The target is a DUF4795 domain-containing protein from Passeriformes.

Target sequence: MGEQQERRNAMLEELVSQTADQLNEQDQELRQHMEAKFMQIHKDYEKLSFAAGILQKDSQQKQKEITTLFQSLEKLQKEKANEQDVMAAMDTKADKAALGSKVDYSQFEENMEEVDEKMQELQSQISGQEEHWNKMQRQFSDAIEDKLDRLELKVFRKHLEDSWSRNMEELENRLLRESAAGIKK

Starting minibinder sequence: SEPVERTMKLAEKLLKDDPEKLQRARNLAAGAERTDNEYVAWLHLYAMAMLMIEYEKEREAANS

Computed backbone of the complex, before any changes:
Amino acid sequence: MGEQQERRNAMLEELVSQTADQLNEQDQELRQHMEAKFMQIHKDYEKLSFAAGILQKDSQQKQKEITTLFQSLEKLQKEKANEQDVMAAMDTKADKAALGSKVDYSQFEENMEEVDEKMQELQSQISGQEEHWNKMQRQFSDAIEDKLDRLELKVFRKHLEDSWSRNMEELENRLLRESAAGIKK
Amino acid sequence: SEPVERTMKLAEKLLKDDPEKLQRARNLAAGAERTDNEYVAWLHLYAMAMLMIEYEKEREAANS
């Protein structure tokens, strides 16, 4: 009686232990799977954020070029007006110098039109880059919603919120400690 | 919007010496305000915080 009971109890304890080991392994695999998804999503957002920074730098450089071209255009228009006044005063000396000045005026007008066309093209490129970046953001957002089911989205959202909160507290505390220690300029 | 404002305010303070990371934080904040999807908004906020953490780790490594 007692021997068969003890053998059955020993078999049950072994089965419980094996089942617990299987459940723990499954939980560990699920945890690793979710961590890999989070790391990939984080990696993709880092790439998107980096690409957006490059596009913004390019947009800022183009805007600076437009400002410079506009200032050059104003200067050229002012110089054109001054040359017209000089040519009117030199009518009686209209020889090779006057013909050279007329060619320069024609090239001036052509150059000013070319500058204006370049300014419009740069503005169009800036608008196109901003639209492309917005489209990439929307496509990435849609891909995340398609990649994760509803339960995974709930876990993912909570993970992001908890991580954000911890990181914000750490960063704010670090700033306060540096302020109190006089490390900041 | 309140989490976005808090995060951006901190980013302006911490990232002022790294214009590239500061601009990335601004783009992420704009993205968080533009979306009406709560999961996407939190992903932007998370990315902003991680960007600041990365900057602080880089600063500490440079100073050690």

All structures and binding effects described here were predicted by computation, and none was measured.

## Variant 1: Val40 to Ile

Changing Val40 to Ile in the binder's third helix left predicted binding about the same. Valine lay against the target's Ser141, and the longer isoleucine also reached Phe140 and Ile144. Elsewhere, binder Lys16 gained a hydrogen bond to the backbone of target Lys185. The added contacts brought no clear benefit, so the starting design remained the incumbent, the best design so far.

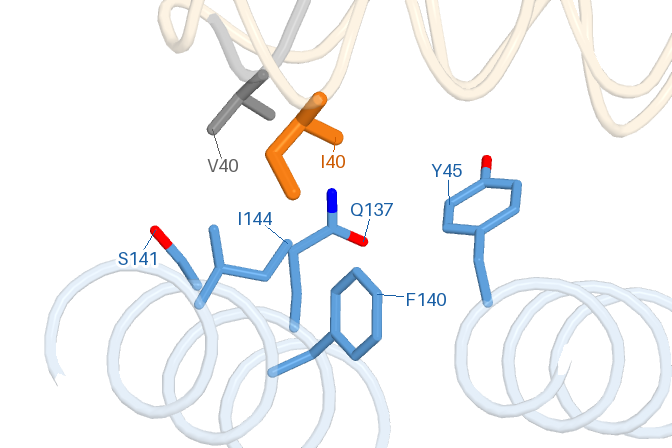
Val40 to Ile, with the old side chain in gray, the new one in orange, and target residues including Phe140, Ser141 and Ile144 in blue. In every panel, a dashed line is a polar contact in that particular model; only those that persist from model to model count as bonds in the text.

## Variant 2: Trp42 to Arg

Trp42 to Arg, also in helix 3, was predicted to impair binding severely and was dropped. The tryptophan had rested against the target's Arg157, Leu160, Glu161 and Trp164. The variant could not be placed reliably, so its contacts were unknown. Losing a broad aromatic surface and bringing a positive charge near Arg157 were both plausible causes.

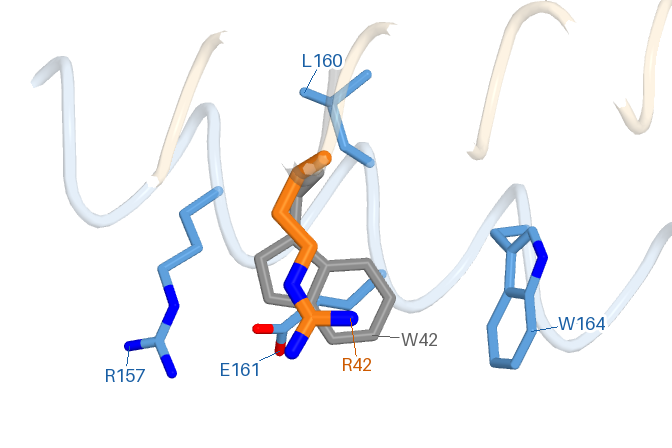
Trp42 to Arg beside target Arg157, Leu160, Glu161 and Trp164.

## Variant 3: Thr7 to Val

With Thr7 to Val in helix 1, computed binding went down sharply, and the incumbent stayed. Threonine had hydrogen-bonded to target Trp164 and touched Met168. Valine has nearly the same shape but carries a methyl in place of the hydroxyl. That pointed to the hydrogen bond as important, although there was no dependable model of the variant complex to inspect.

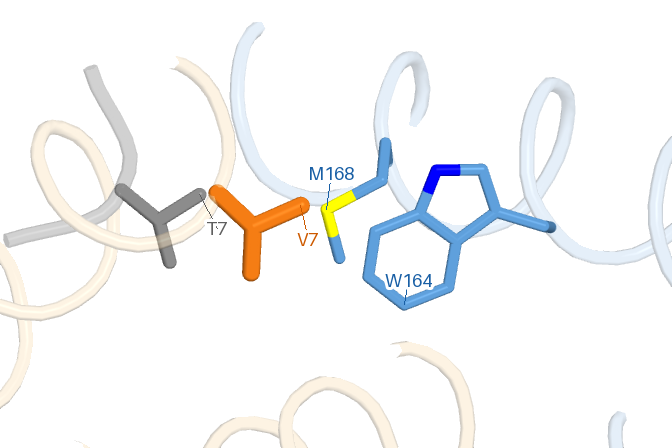
Thr7 to Val with target Trp164 and Met168.

## Variant 4: Tyr39 to Val

Tyr39 to Val, near the start of helix 3, gave a better predicted binder. Tyrosine had contacted target Leu153 and Arg157, whereas valine sat among Ile144, Leu153 and Phe156. A compact nonpolar side chain probably suited this hydrophobic cluster better than a long ring with a polar tip. The gain came even though binder Leu28 lost touch with target Tyr45 and Ser49, and binder Leu43 with target Ile41. Val39 was carried forward in the new incumbent.

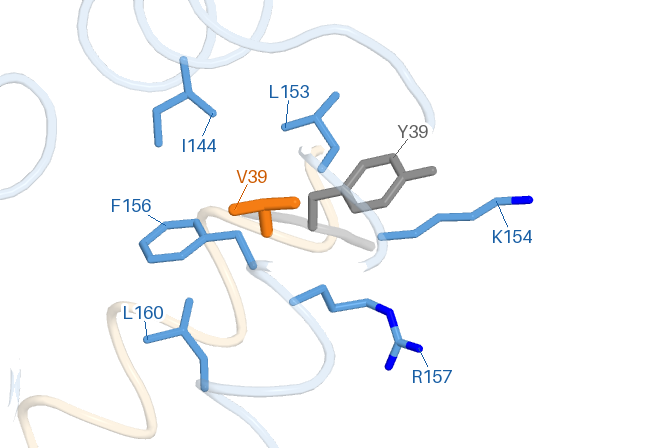
Tyr39 to Val among target residues including Ile144, Leu153, Phe156 and Arg157.

## Variant 5: Ile53 to Met

Further along helix 3, Ile53 to Met made little difference to computed binding and was not kept. Methionine preserved isoleucine's contacts with target Asn167 and Leu171 and added Glu170. Binder Leu28 and His44 settled against target Tyr45, while binder Arg34 lost a hydrogen bond to target Asn134. Either nonpolar side chain seemed adequate here.

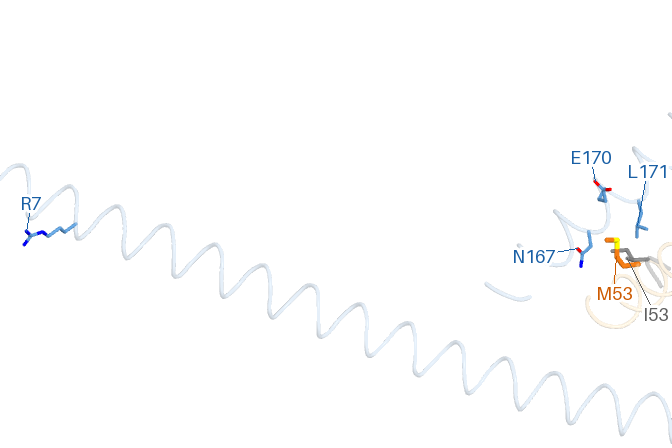
Ile53 to Met near target Asn167, Glu170 and Leu171.

## Variant 6: Thr7 to Ser

After Thr7 to Ser, the design was about as likely to bind as the incumbent, by the model. Serine gave up the contact with target Met168 but kept the hydrogen bond to Trp164. Elsewhere, binder Lys13 met target Leu175, and binder Leu28 and His44 engaged target Tyr45. Set beside the valine result, this suggested that threonine's hydroxyl mattered much more than its methyl. The incumbent retained Thr7.

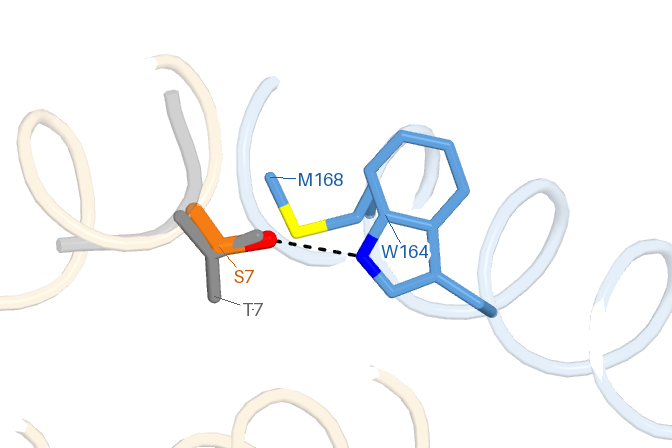
Thr7 to Ser with target Trp164 and Met168.

## Variant 7: Glu38 to Asp

Shortening Glu38 to Asp at the start of helix 3 had no clear effect on predicted binding. Both acidic side chains lay against target Arg157, so the edit preserved a negative charge beside a positive one. A new hydrogen bond from binder Asn27 to the backbone of target Ala52 brought no evident advantage, and Glu38 stayed.

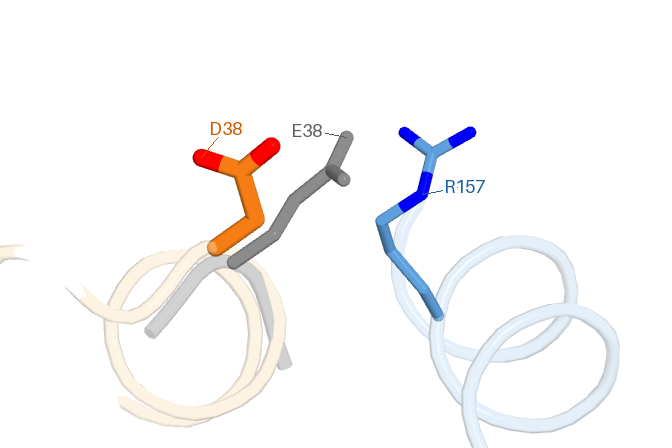
Glu38 to Asp beside target Arg157.

## Variant 8: Lys13 to Ile

Lys13 to Ile in helix 1 yielded a comparable predicted binder, which did not replace the incumbent. Lysine had only grazed target Leu175, while isoleucine made fuller nonpolar contact. Binder Gln23 also gained a hydrogen bond to target Gln60, and binder Leu28 and His44 picked up interactions with target Tyr45. The contacts did not explain why no improvement followed.

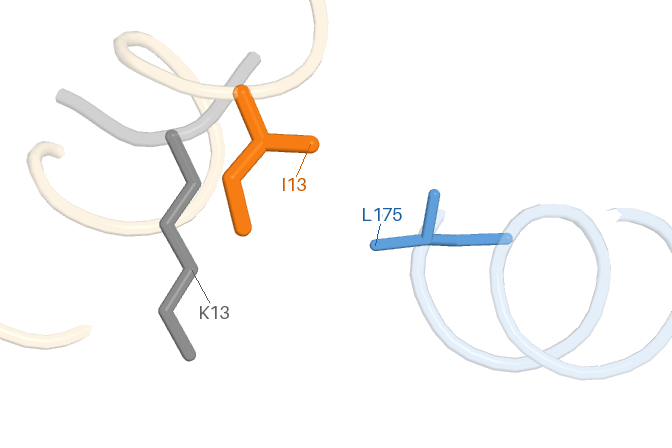
Lys13 to Ile beside target Leu175.

## Variant 9: Val39 to Asp

The variant carrying Val39 to Asp was predicted to bind more weakly, so valine was retained. Aspartate abandoned the target's Ile144, Leu153 and Phe156 and contacted Arg157 instead. Neither that opposite charge nor a new contact between binder Lys13 and target Leu175 made up the difference. A carboxylate is costly to remove from water, which may be why it suited the hydrophobic cluster poorly.

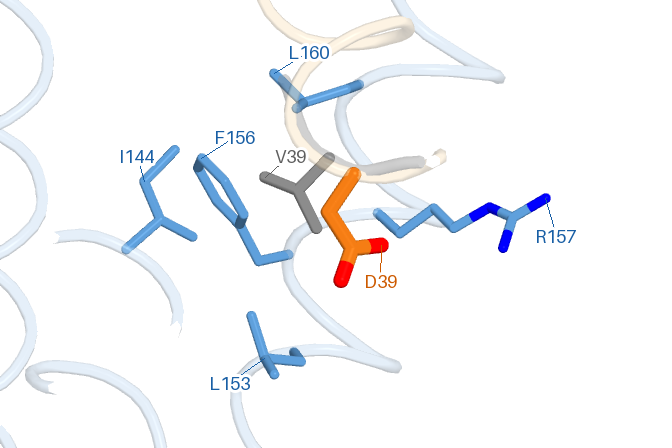
Val39 to Asp with target Ile144, Leu153, Phe156, Arg157 and Leu160.

## Variant 10: Asn27 to Asp

In helix 2, Asn27 to Asp left computed binding essentially level and was set aside. Asparagine had only brushed target Ala52, Gln56 and Trp133, and aspartate leaned on Gln56. Binder Tyr46 gained contact with target His42, while binder Gln23 and Arg34 lost their links to target Gln56 and Asn134, respectively. Adding charge without adding size appeared to offer little.

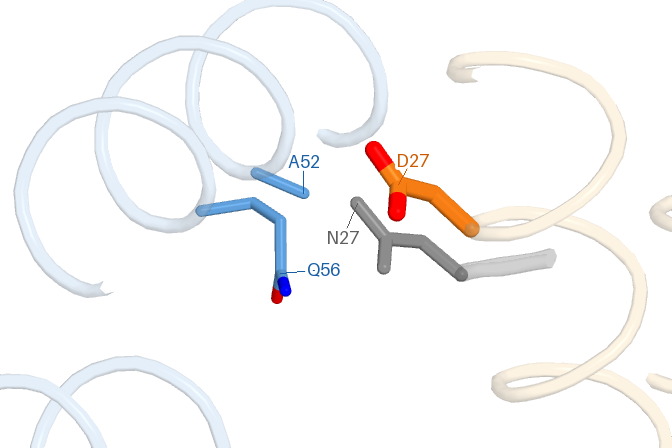
Asn27 to Asp near target Ala52 and Gln56.

## Variant 11: Glu56 to Gln

Glu56 to Gln, late in helix 3, was predicted neither to improve nor to impair binding appreciably. Glutamine kept the contact with target Arg174 and removed a negative charge close to target Glu178. Any relief from repulsion may have been offset by weaker attraction to the arginine. The incumbent was unchanged.

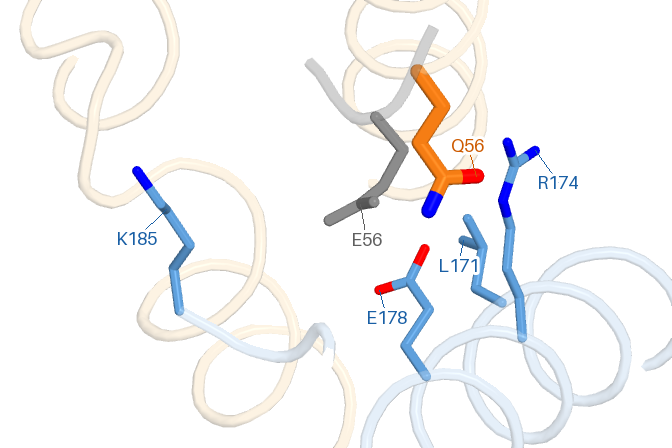
Glu56 to Gln with target Leu171, Arg174, Glu178 and Lys185.

## Variant 12: Asn27 to Phe

With Asn27 to Phe, the design was predicted to bind more tightly. Where asparagine had made only glancing contacts, the phenyl ring rested against target Ala52 and Trp133. Binder Arg24 also gained a hydrogen bond to the backbone of target Ser49, and binder Tyr46 met target His42. Since aspartate had changed little, the larger nonpolar surface was the likely benefit. Phe27 joined Val39 in the incumbent.

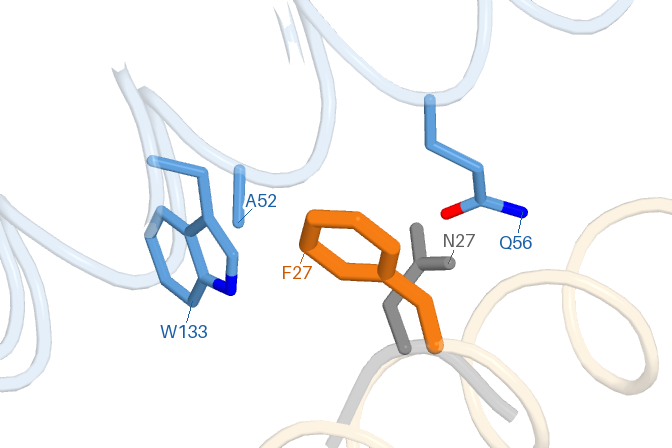
Asn27 to Phe with target Ala52, Gln56 and Trp133.

## Variant 13: His44 to Asn

His44 to Asn in helix 3 produced a poorer predicted binder and was discarded. Histidine had hydrogen-bonded to target Gln137, and asparagine bonded to Tyr45 instead. Binder Arg24 also lost its hydrogen bonds to target Ser49, and binder Ala47 parted from target Tyr45. The smaller amide perhaps could not hold this region together as the histidine ring had.

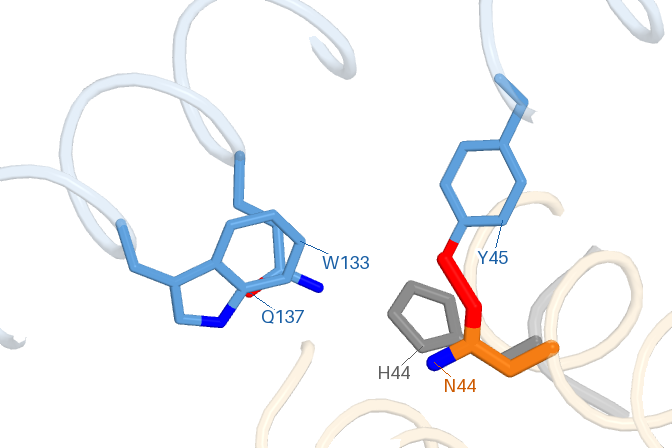
His44 to Asn among target Tyr45, Trp133 and Gln137.

## Variant 14: Thr7 to Leu

Thr7 to Leu made the design far less likely to bind, by the model, and threonine stayed. Leucine touched both Trp164 and Met168 of the target, but its side chain could not form the hydrogen bond. New interactions of binder Leu14, His44 and Ala49 with target Leu175, Tyr45 and Asn167, respectively, did not compensate. Taken together, valine, serine and leucine implied a need for a small side chain bearing a hydroxyl.

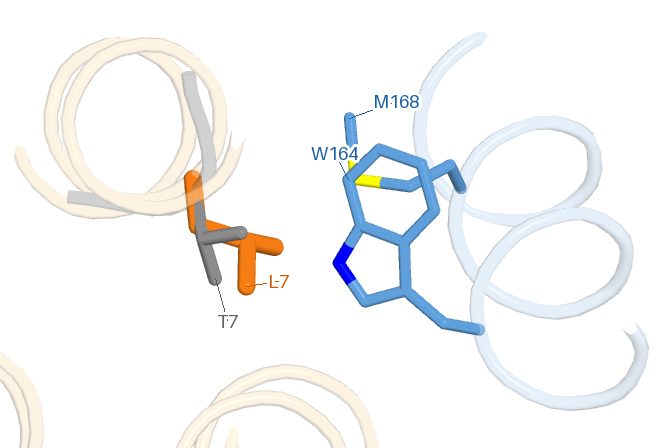
Thr7 to Leu with target Trp164 and Met168.

## Variant 15: Tyr46 to Met

Computed binding held roughly steady after Tyr46 to Met in helix 3, and the edit was not adopted. Tyrosine had contacted target His42, Leu160 and Ser163, while methionine contacted Ser163 and Trp164. Binder Leu45 lost touch with target Trp164, but binder Leu14 reached target Leu175 and binder His44 hydrogen-bonded to target Tyr45. An aromatic ring seemed dispensable at this position.

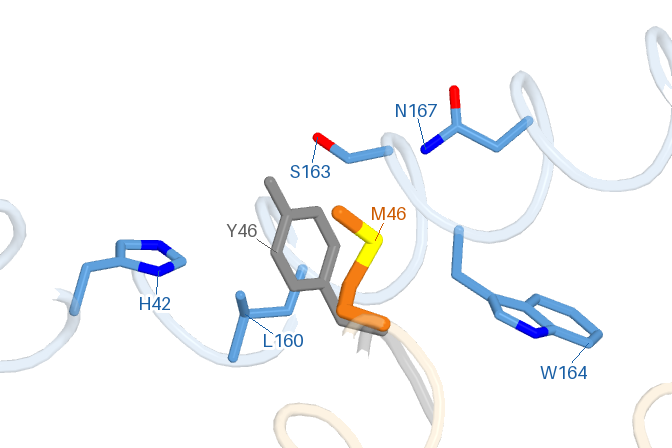
Tyr46 to Met near target His42, Leu160, Ser163 and Trp164.

## Variant 16: Leu43 to Gln

Leu43 to Gln in helix 3 was predicted to impair binding, leaving the incumbent in place. Leucine had nestled among target Tyr45, Phe140, Phe156 and Leu160. Glutamine gained a hydrogen bond to target His42 but lost both phenylalanines, and binder Arg24 lost its bond to the backbone of target Ser49. The new polar interaction apparently did not repay the loss of hydrophobic packing.

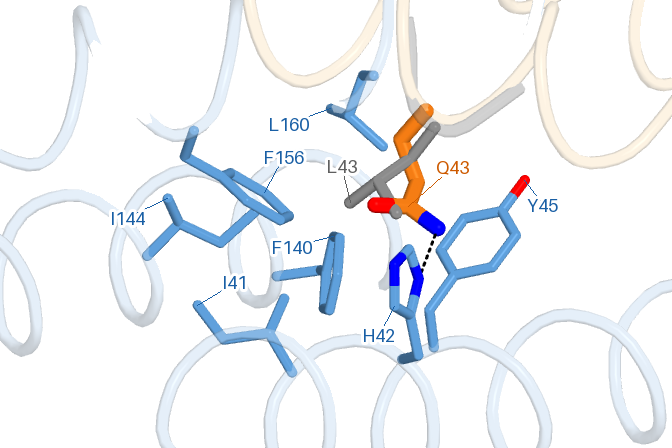
Leu43 to Gln among target residues including His42, Tyr45, Phe140, Phe156 and Leu160.

## Variant 17: Gly31 to Ser

With Gly31 to Ser in helix 2, computed binding went up, and the edit was kept. Glycine had scarcely reached target Gln137, whereas serine both lay against target Trp133 and hydrogen-bonded to it. Binder His44 gained contact with that tryptophan and a hydrogen bond to target Tyr45. These gains seemingly outweighed a lost hydrogen bond between binder Asn37 and target Ser141, and lost contacts of binder Leu45 and Tyr46 with target Trp164 and Leu160, respectively.

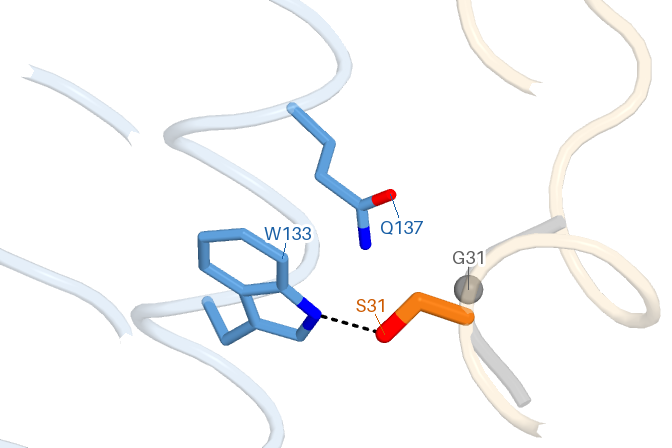
Gly31 to Ser beside target Trp133 and Gln137.

## The final design and what the target favors

The best design overall combined Tyr39 to Val, Asn27 to Phe and Gly31 to Ser. It was a far better predicted binder than the starting design, and its interface was modelled with confidence.

Final sequence: SEPVERTMKLAEKLLKDDPEKLQRARFLAASAERTDNEVVAWLHLYAMAMLMIEYEKEREAANS

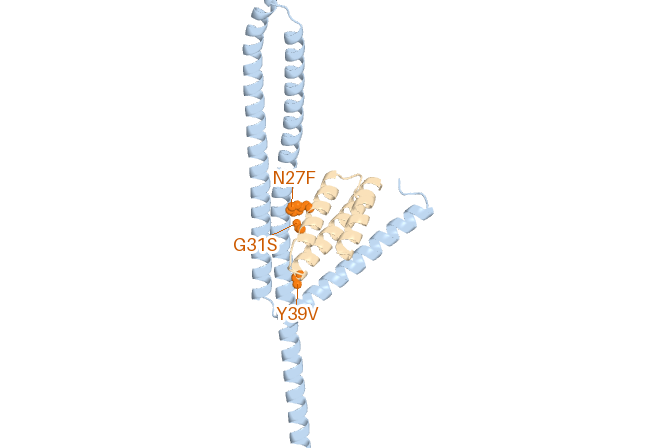
The whole final complex, with the target in pale blue, the binder in pale orange, and side chains that differ from the start as orange spheres.

On binder helix 3, the predictions favored a hydrophobic center: compact Val39 by target Phe156, Leu43 among target Tyr45, Phe140, Phe156 and Leu160, and the broad ring of Trp42 against target Leu160 and Trp164. Beside these, they preferred binder His44, which ended up hydrogen-bonded to target Tyr45 and Gln137, over asparagine.

On the other helices, they favored good partners for the target's tryptophans. Target Trp133 was best served by an aromatic ring at binder position 27 and a serine at 31, and target Trp164 by a small hydroxyl-bearing side chain, threonine or serine, at binder position 7.

The predictions argued against nonpolar replacements at binder position 7, arginine at 42, aspartate at 39 and glutamine at 43. Binder positions 13, 38, 40, 46, 53 and 56 tolerated the edits tried without clear gain, so added contacts alone were a poor guide to predicted binding.